The target is a YjfA family protein from Fictibacillus, and the sequence used here may be a single domain of it.

Target sequence: MRWSTGCSKDARTVRSVDIVCEETDLVRGEVYIRHSNKCHASWAQVYFGFPLEKGETGNAEIRQFDSHKIFMRLYDCASPGGNGKVSPGQLSCYSAMVNNPAGNYARAQGVWSKNGIYFWGFGNTSYY

The site is a face of β-strands with adjoining loops, and the binder is a 115-residue nanobody (VHH).

Starting binder sequence: QVQLQESGGGLVQPGGSLRLSCAASGSVSSILGMGWYRQPPGKQREWVATILRSGKKFYADSVKGRFAISRDNAKNTVYLQMNDLKPEDTAVYYCNAMTYEGESWGQGTQVTVSS

Here is the predicted structure of the unmutated complex.
């Protein structure tokens, strides 16, 4: 269930992309794929440029794919193993880990929203 | 573990300049970005500036155009160039690093802007 804290010791950032607000084209933060070779695991993390304000929410999503790039599963910051979505006053969250051995793939998506249903921002990494 | 050490604070006259430094050590490869916060006398700590892993920079409205954040990756050091300082900039300035494990904070350096 829970990936070992040892996975974080050899973790590195293997992809990054800006989270861009759709209405303004302004960068709000970044999303990353973190990867541990020891654990054969990847996860997503977001880091917003400044603390989220009232009405804002942030999330990091990691998507797992097999060797033919067929989608297998999605975890986010709210999934067991993540630390919860980003709330006002906070800057970052991380998703649960997905298995990602050599030959498989993962992609991450960073998500920002304001006022629930009205304003959105996204960042989508390439495959790792 | 990431350790942060600030330096460069001091006493300066209004309109003057200071450059703060924050040297990072330890597990520096885990750092996603670094930033500066400040705590004015009797007030809560407030965000000042951030530099993300990409190099993108963010500033609080109160310091835009006067402060500049920058990074020297070879030295694992982030700087805050503070120009046109005002009495309201008086505060303890803290360096912050966001890692995949959470935030790390420095001990702070005092900046006092007074005639």
């Amino acid at each position: 269930m829970r990936w070992s804290t040892g996975c974080s010791k050899d973790a590195r950032t293997v992809r990054s992309v800006d989270i861009v607000c759709e209405e303004t084209d302004l960068v709000r933060g970044e999303v990353y794929i973190r990867h541990s070779n020891k654990c054969h695991a990847s996860w997503a993390q977001v880091y917003f440029g400044f603390p989220l304000e009232k009405g804002e929410t942030g999330n990091a999503e990691i998507r797992q794919f097999d060797s033919h790039k067929i989608f297998m599963r999605l975890y986010d910051c709210a999934s067991p193993g993540g630390n919860g979505k980003v709330s006002p006053g906070q800057l970052s969250c991380y998703s649960a880990m997905v298995n990602n051995p050599a030959g498989n793939y993962a992609r991450a998506q960073g998500v920002w929203s304001k006022n629930g249903i009205y304003f959105w921002g996204f960042g989508n990494t390439s495959y790792y | 573990q990431v350790q942060l050490q600030e330096s460069g604070g001091g006493l300066v006259q209004p309109g003057g300049s200071l450059r703060l430094s924050c040297a990072a050590s330890g597990s520096v490869s885990s750092i996603l970005g670094m930033g500066w916060y400040r705590q004015p006398p009797g007030k809560q700590r407030e965000w000042v500036a951030t530099i993300l892993r990409s190099g993108k920079k963010f500033y609080a409205d109160s310091v835009k155009g006067r402060f500049a954040i920058s990074r020297d990756n070879a030295k694992n050091t982030v700087y805050l160039q503070m120009n046109d300082l005002k009495p309201e900039d008086t505060a303890v300035y803290y360096c912050n690093a966001m890692t995949y494990e959470g935030e790390s904070w420095g001990q702070g350096t005092q900046v006092t802007v007074s005639s």

Numbering runs sequentially along each chain, not by an antibody scheme. The target's strands present aromatic Tyr32 and Tyr47 among the polar side chains of Asp18, Glu30, Arg34 and Gln45, while its loops supply Val27, Gly49, Phe50, Pro51 and Leu91. All structures and binding effects here are computed predictions, not experimental measurements. Each design is compared with the working design, meaning the best so far, which at first is the starting binder.

How does the p.Ser29Gln substitution alter the interaction between binder and target?

Prediction: It leaves the interaction essentially unaltered, and the substitution is not kept. Binder Ser29, in CDR1, has no stable partner, and the longer glutamine only grazes target Arg34. The extra reach appears to offer little without a hydrogen bond to complete.

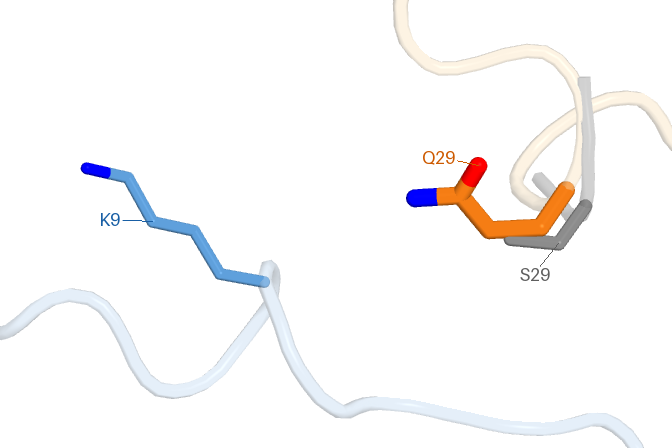
The p.Ser29Gln substitution near target Lys9, with the old side chain in gray, the new one in orange and the target in blue. In every panel, a dashed line is a polar contact in that particular model; only those that persist from model to model count as bonds in the text.

How does p.Gly33Pro affect this binder compared with the working design?

Prediction: It outperforms the working design and replaces it. In CDR1, glycine only brushes target Tyr47, whereas the proline ring rests against both Tyr32 and Tyr47. Binder Leu32 loses its packing, but binder Ser29 gains a hydrogen bond to the target's Ala11 backbone, and binder Ser30 to the target's Thr13 backbone and Arg34. Nonpolar cover for the tyrosines and a reshaped loop may both contribute.

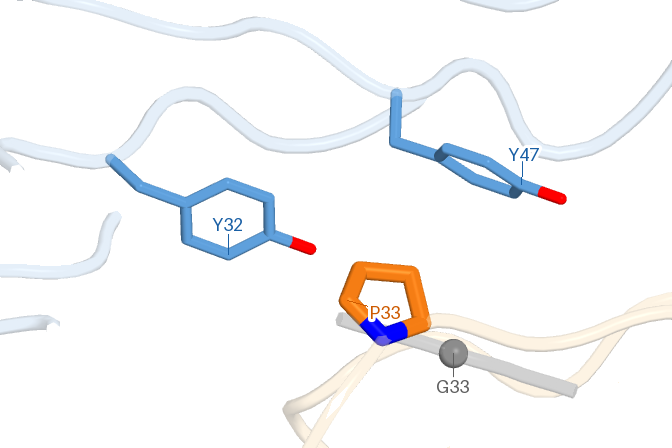
The p.Gly33Pro substitution with target Tyr32 and Tyr47.

What does p.Leu52Phe do to the strength of the complex?

Prediction: It weakens the modelled complex greatly, so leucine stays. Binder Leu52, in CDR2, lies against target Gly29, Glu30, Tyr47 and Gly49. With phenylalanine, the binder cannot be placed reliably, leaving no new contacts to compare. The rigid ring may be too bulky for the interface as currently arranged.

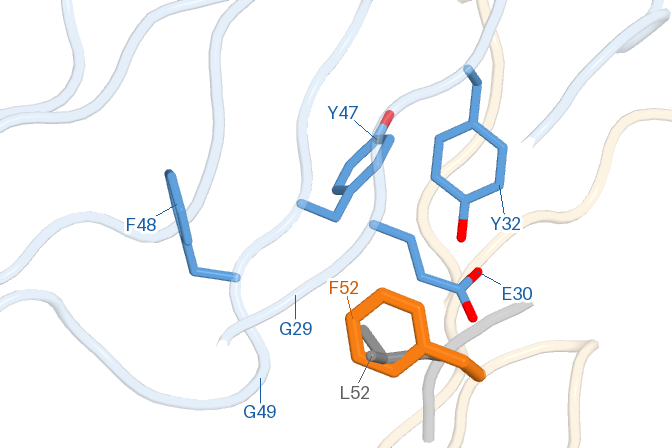
The p.Leu52Phe substitution with target Gly29, Glu30, Tyr47 and Gly49.

Would p.Tyr100Phe strengthen how the binder grips the target?

Prediction: Yes, stronger binding is expected, and this becomes the working design. Binder Tyr100, in CDR3, contacts target Trp3, Ser8, Trp43 and Met97. Phenylalanine instead settles against target Ala11, Arg12 and Arg34, with backbone hydrogen bonds to Trp43 and Gln45. Target Arg34 also trades a hydrogen bond with binder Ser30 for one with the binder's Met98 backbone. Losing the hydroxyl plausibly lets the ring sit where the loop can bond better.

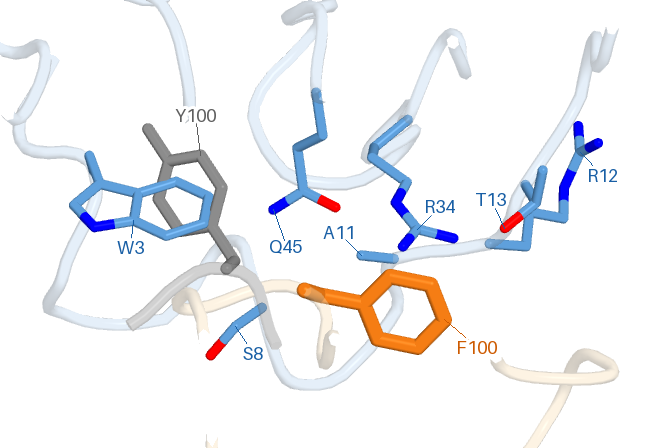
The p.Tyr100Phe substitution with target Trp3, Ala11, Arg12, Arg34 and Gln45.

How does p.Lys57Leu change the interaction with the target?

Prediction: The interaction is enhanced, and Leu57 is carried forward. Neither side chain at this CDR2 position makes lasting contact with the target, and elsewhere binder Glu101 merely stops touching target Trp3. The contacts do not explain the gain.

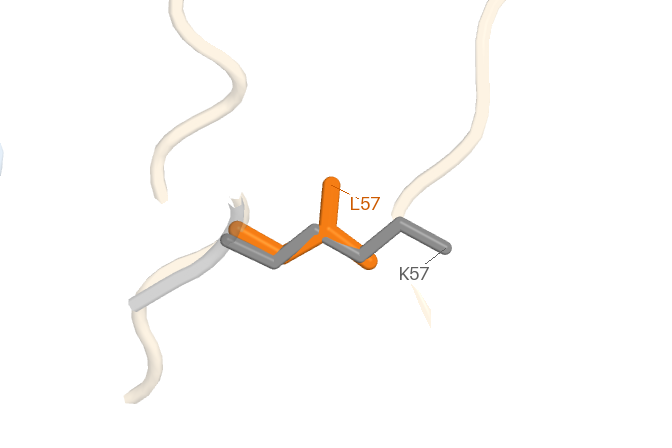
The p.Lys57Leu substitution, with no target residue close enough to draw.

How does a design carrying p.Pro33Leu compare with the working design?

Prediction: It underperforms by a wide margin, and proline stays. Binder Pro33 touches target Tyr32 and Tyr47, but leucine reaches only Tyr47. The binder shifts, bringing its Leu32 onto both tyrosines while its Ser29 and Ser30 lose their hydrogen bonds to the target backbone. With these neighbors, the larger side chain seems to displace CDR1 without adequate compensation.

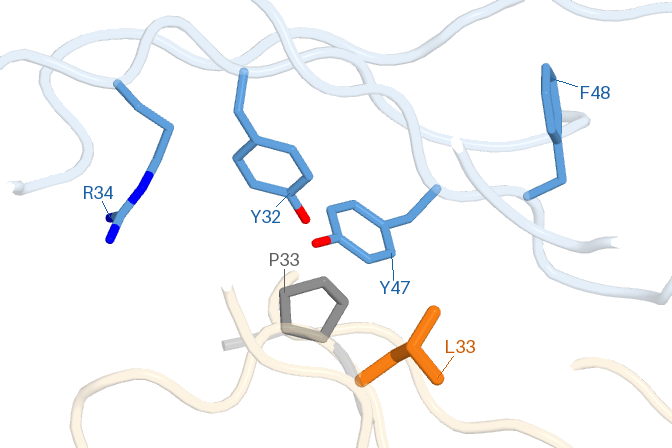
The p.Pro33Leu substitution with target Tyr32, Arg34, Tyr47 and Phe48.

What happens to the strength of the complex with p.Glu101Thr?

Prediction: Its computed strength falls sharply, so glutamate is retained. Binder Glu101, in CDR3, hydrogen-bonds to target Ser8, whereas threonine leans on target Trp3. The bond between the binder's Met98 backbone and target Arg34 also disappears. A short, neutral side chain probably lacks the reach or charge that suits this polar region.

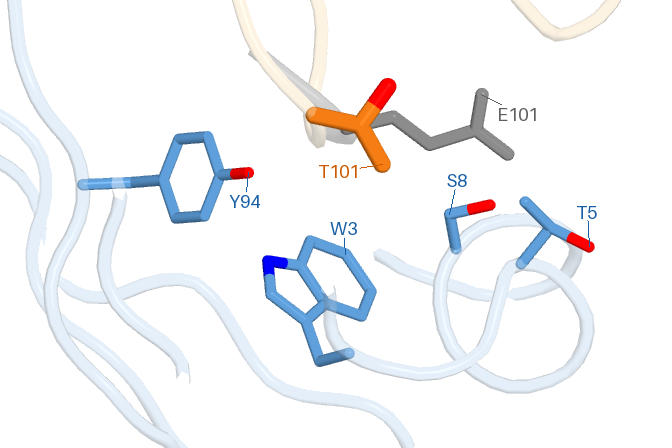
The p.Glu101Thr substitution with target Trp3, Thr5, Ser8 and Tyr94.

Would p.Leu52Phe tighten the grip now that the binder carries Leu57 and Phe100?

Prediction: No, the predicted grip is much weaker, and the working design stands. Leucine contacts target Gly29, Glu30 and Tyr47, and phenylalanine exchanges Gly29 for Gly49. The binder moves, losing the hydrogen bonds from its Ser29 and Ser30 and the contact of its Pro33 with target Tyr32. Accommodating the ring apparently pulls this version of CDR1 out of place.

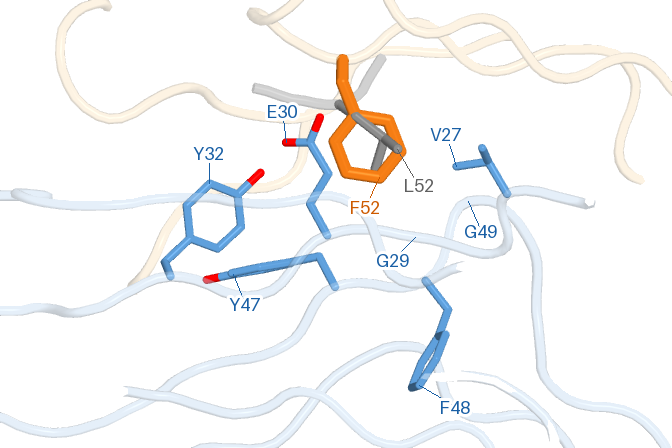
The p.Leu52Phe substitution with target Gly29, Glu30, Tyr32, Tyr47 and Gly49.

How does p.Met98Phe+p.Thr99Gln+p.Gly102His alter the interaction?

Prediction: The interaction is greatly diminished, and none of these CDR3 substitutions is kept. Binder Met98 lies against target Gln45, Tyr47, Ser92 and Tyr94. Phenylalanine keeps the packing with Tyr47 and Ser92, and its backbone bonds to target Gln45 in place of Arg34. Binder Gln99 loses threonine's backbone bond to target Gln45, and His102 loses glycine's faint contacts. The unchanged binder Phe100 also gives up contacts, suggesting a disturbed loop, though no single substitution can be blamed.

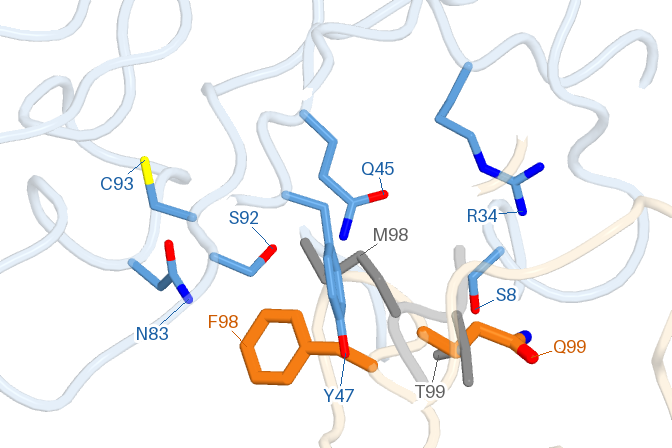
The p.Met98Phe and p.Thr99Gln substitutions with target Ser8, Arg34, Gln45, Tyr47 and Ser92.

How does p.Ser29Arg+p.Met34Trp+p.Phe100Leu fare against the working design?

Prediction: It falls far short and is set aside. Binder Arg29 loses serine's hydrogen bond to the target's Ala11 backbone, while binder Trp34, like methionine, scarcely reaches target Tyr47. Binder Leu100 only skims target Ser8, Arg34 and Gln45, without phenylalanine's close packing or backbone bonds. Losing that ring is a plausible cause, but this design does not isolate it.

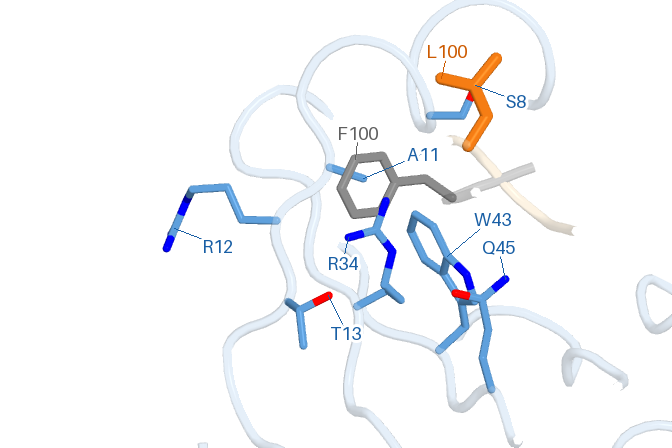
The p.Phe100Leu substitution with target Ser8, Ala11, Arg12, Arg34, Trp43 and Gln45.

What does p.Leu32Val+p.Pro33Leu+p.Leu52Phe do to the strength of the complex?

Prediction: It strengthens the modelled complex, and all three substitutions enter the working design. Binder Leu32 only grazes target Arg34, but valine sits against target Tyr32 and Tyr47. Binder Leu33 keeps proline's contact with Tyr47 and gives up Tyr32. Binder Phe52 leaves target Gly29 and covers Glu30, Tyr47, Phe48 and Gly49.

The binder shifts, again losing the hydrogen bonds from its Ser29 and Ser30. This time its Tyr37 meets target Pro51 and its Lys56 gains a salt bridge to target Glu30. Two of these substitutions fare very badly alone, so their effect depends on their neighbors. The smaller valine may make room for them, or the two larger residues may favor the same new orientation.

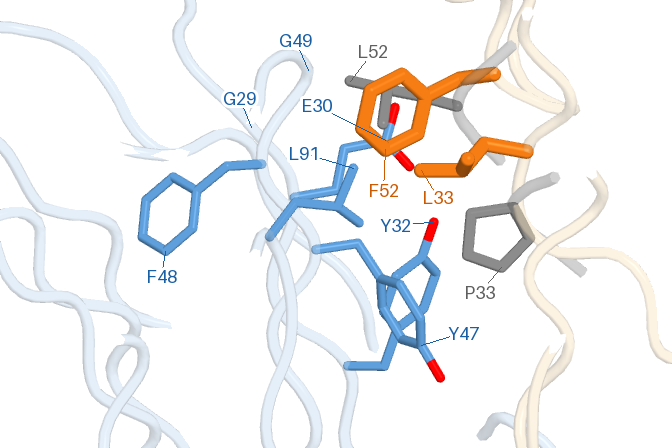
The p.Leu52Phe and p.Pro33Leu substitutions with target Glu30, Tyr32, Tyr47, Phe48 and Gly49.

Would p.Phe58Arg strengthen the binder's hold on the target?

Prediction: No, a far weaker hold is expected, and phenylalanine remains. Binder Phe58, in CDR2, covers target Val27, Arg28 and Gly49, whereas arginine contacts only target Leu26. Binder Leu33 and Phe52 also lose target Tyr47, and binder Trp47 loses target Pro51. A flexible cation probably suits this largely nonpolar patch poorly, especially beside the target's own Arg28.

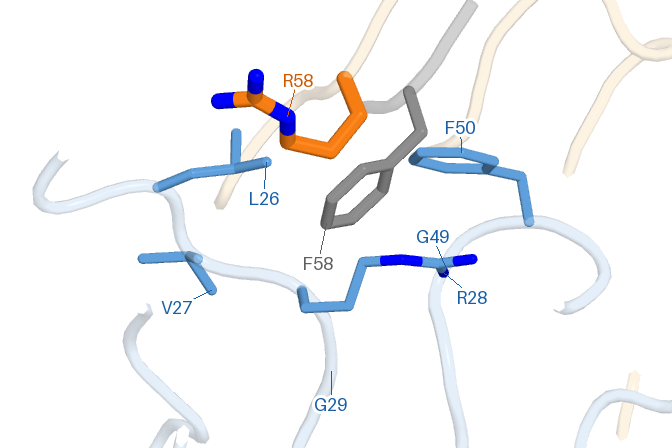
The p.Phe58Arg substitution with target Leu26, Val27, Arg28 and Gly49.

In what way does p.Phe100Gly affect the interaction?

Prediction: The interaction is diminished, so the ring is kept. Binder Phe100 now rests against target Tyr32, Arg34, Gln45 and Tyr47. Glycine preserves the backbone hydrogen bond to Gln45 but none of that packing. This suggests that the side chain itself matters, although added loop flexibility could also carry a cost.

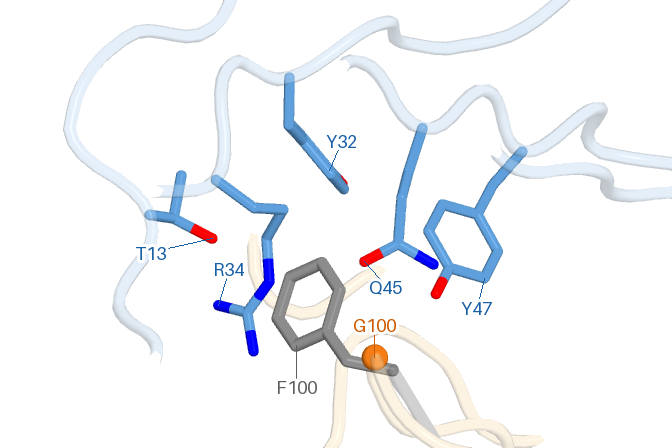
The p.Phe100Gly substitution with target Tyr32, Arg34, Gln45 and Tyr47.

How does the binder with p.Lys56Asn+p.Met98Leu+p.Glu103Ser compare with the working design?

Prediction: It roughly matches the working design, which stays in place. In CDR2, binder Lys56 forms salt bridges with target Asp18 and Glu30 and touches Val27, while asparagine hydrogen-bonds to the same two acids. Binder Leu98 keeps methionine's contacts, and binder position 103 has no stable partner either way. One polar interaction may stand in for another, though offsetting effects cannot be excluded.

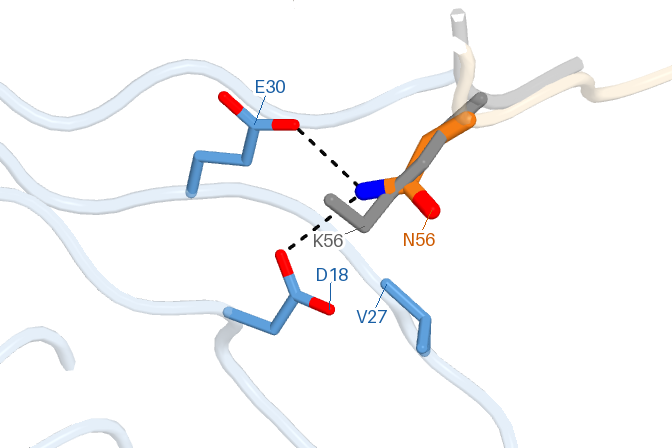
The p.Lys56Asn substitution with target Asp18, Val27 and Glu30.

What effect does p.Thr50Asn have on the strength of the complex?

Prediction: Nothing notable is computed, and threonine stays. Both residues at this CDR2 position touch target Gly49 and hydrogen-bond to its backbone. Binder Phe52 and Phe58 gain some packing while binder Tyr37 loses some. The amide appears to do the same job as the hydroxyl.

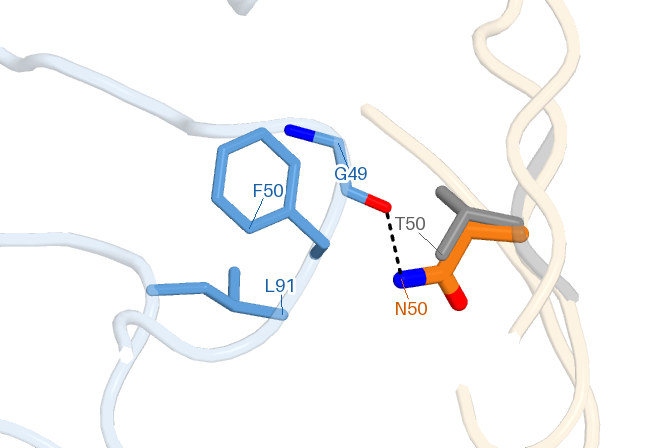
The p.Thr50Asn substitution with target Gly49, Phe50 and Leu91.

Would p.Ser54Asp give the binder a firmer grip?

Prediction: No, predicted binding stays roughly where it is, and serine is retained. Binder Ser54, in CDR2, hydrogen-bonds to target Glu30. Aspartate gives up that bond and brings a negative charge close to target Asp18 and Glu30. That would ordinarily be unfavorable, and the contacts do not explain why it is tolerated.

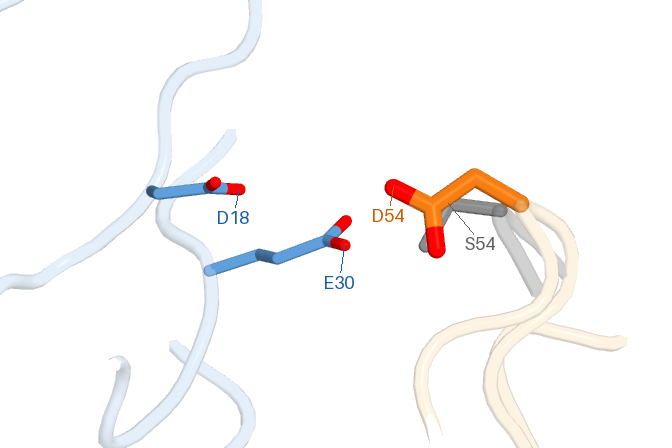
The p.Ser54Asp substitution with target Asp18 and Glu30.

How does p.Met98Leu on its own alter the interaction?

Prediction: It leaves the interaction about the same, and methionine stays. Either side chain at this CDR3 position lies against target Tyr47 and Leu91, suggesting that a nonpolar residue of similar size is enough.

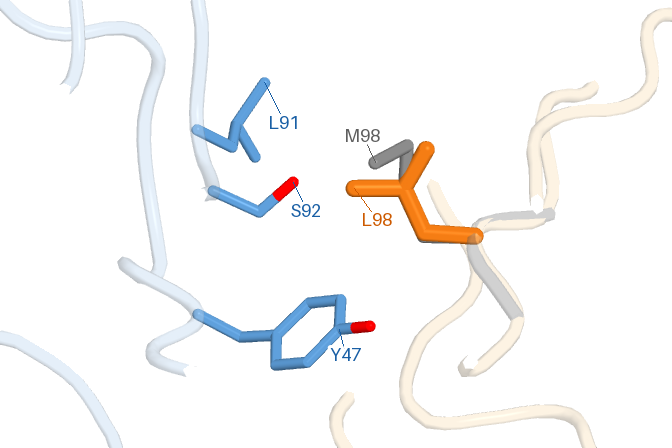
The p.Met98Leu substitution with target Tyr47, Leu91 and Ser92.

The best design overall is the one produced by p.Leu32Val+p.Pro33Leu+p.Leu52Phe. Relative to the starting binder, it carries p.Leu32Val+p.Gly33Leu+p.Leu52Phe+p.Lys57Leu+p.Tyr100Phe. It is predicted to be far better than the start, and its interface is modelled with confidence.

Final binder sequence: QVQLQESGGGLVQPGGSLRLSCAASGSVSSIVLMGWYRQPPGKQREWVATIFRSGKLFYADSVKGRFAISRDNAKNTVYLQMNDLKPEDTAVYYCNAMTFEGESWGQGTQVTVSS

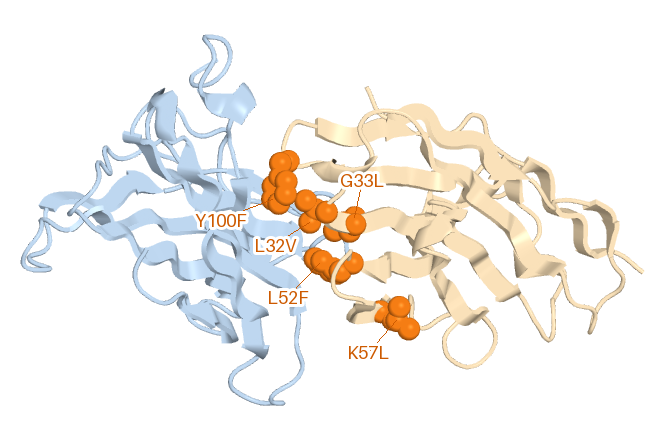
The whole final complex, with the target in pale blue, the binder in pale orange and side chains that differ from the start as orange spheres.

The predictions favor a binder that surrounds target Tyr47 and neighboring Tyr32 with nonpolar side chains. Binder Val32, Leu33 and Phe52 do this as a set, joined by methionine or leucine at 98 and phenylalanine at 100. Binder Phe58 covers the patch around target Val27, while the framework's Tyr37 and Trp47 meet the target loop at Pro51. Leucine is also favored at binder position 57, for no evident structural reason.

Around this core, the favored design pairs polar groups: binder Thr50 with the target's Gly49 backbone, binder Ser54 and Lys56 with the target's acidic Asp18 and Glu30 patch, and binder Glu101 in a salt bridge with target Arg34. Binder positions 50, 54 and 56 appear to accept other polar residues. The predictions argue against arginine at 58, threonine at 101, removing the ring at 100, or introducing Leu33 or Phe52 alone.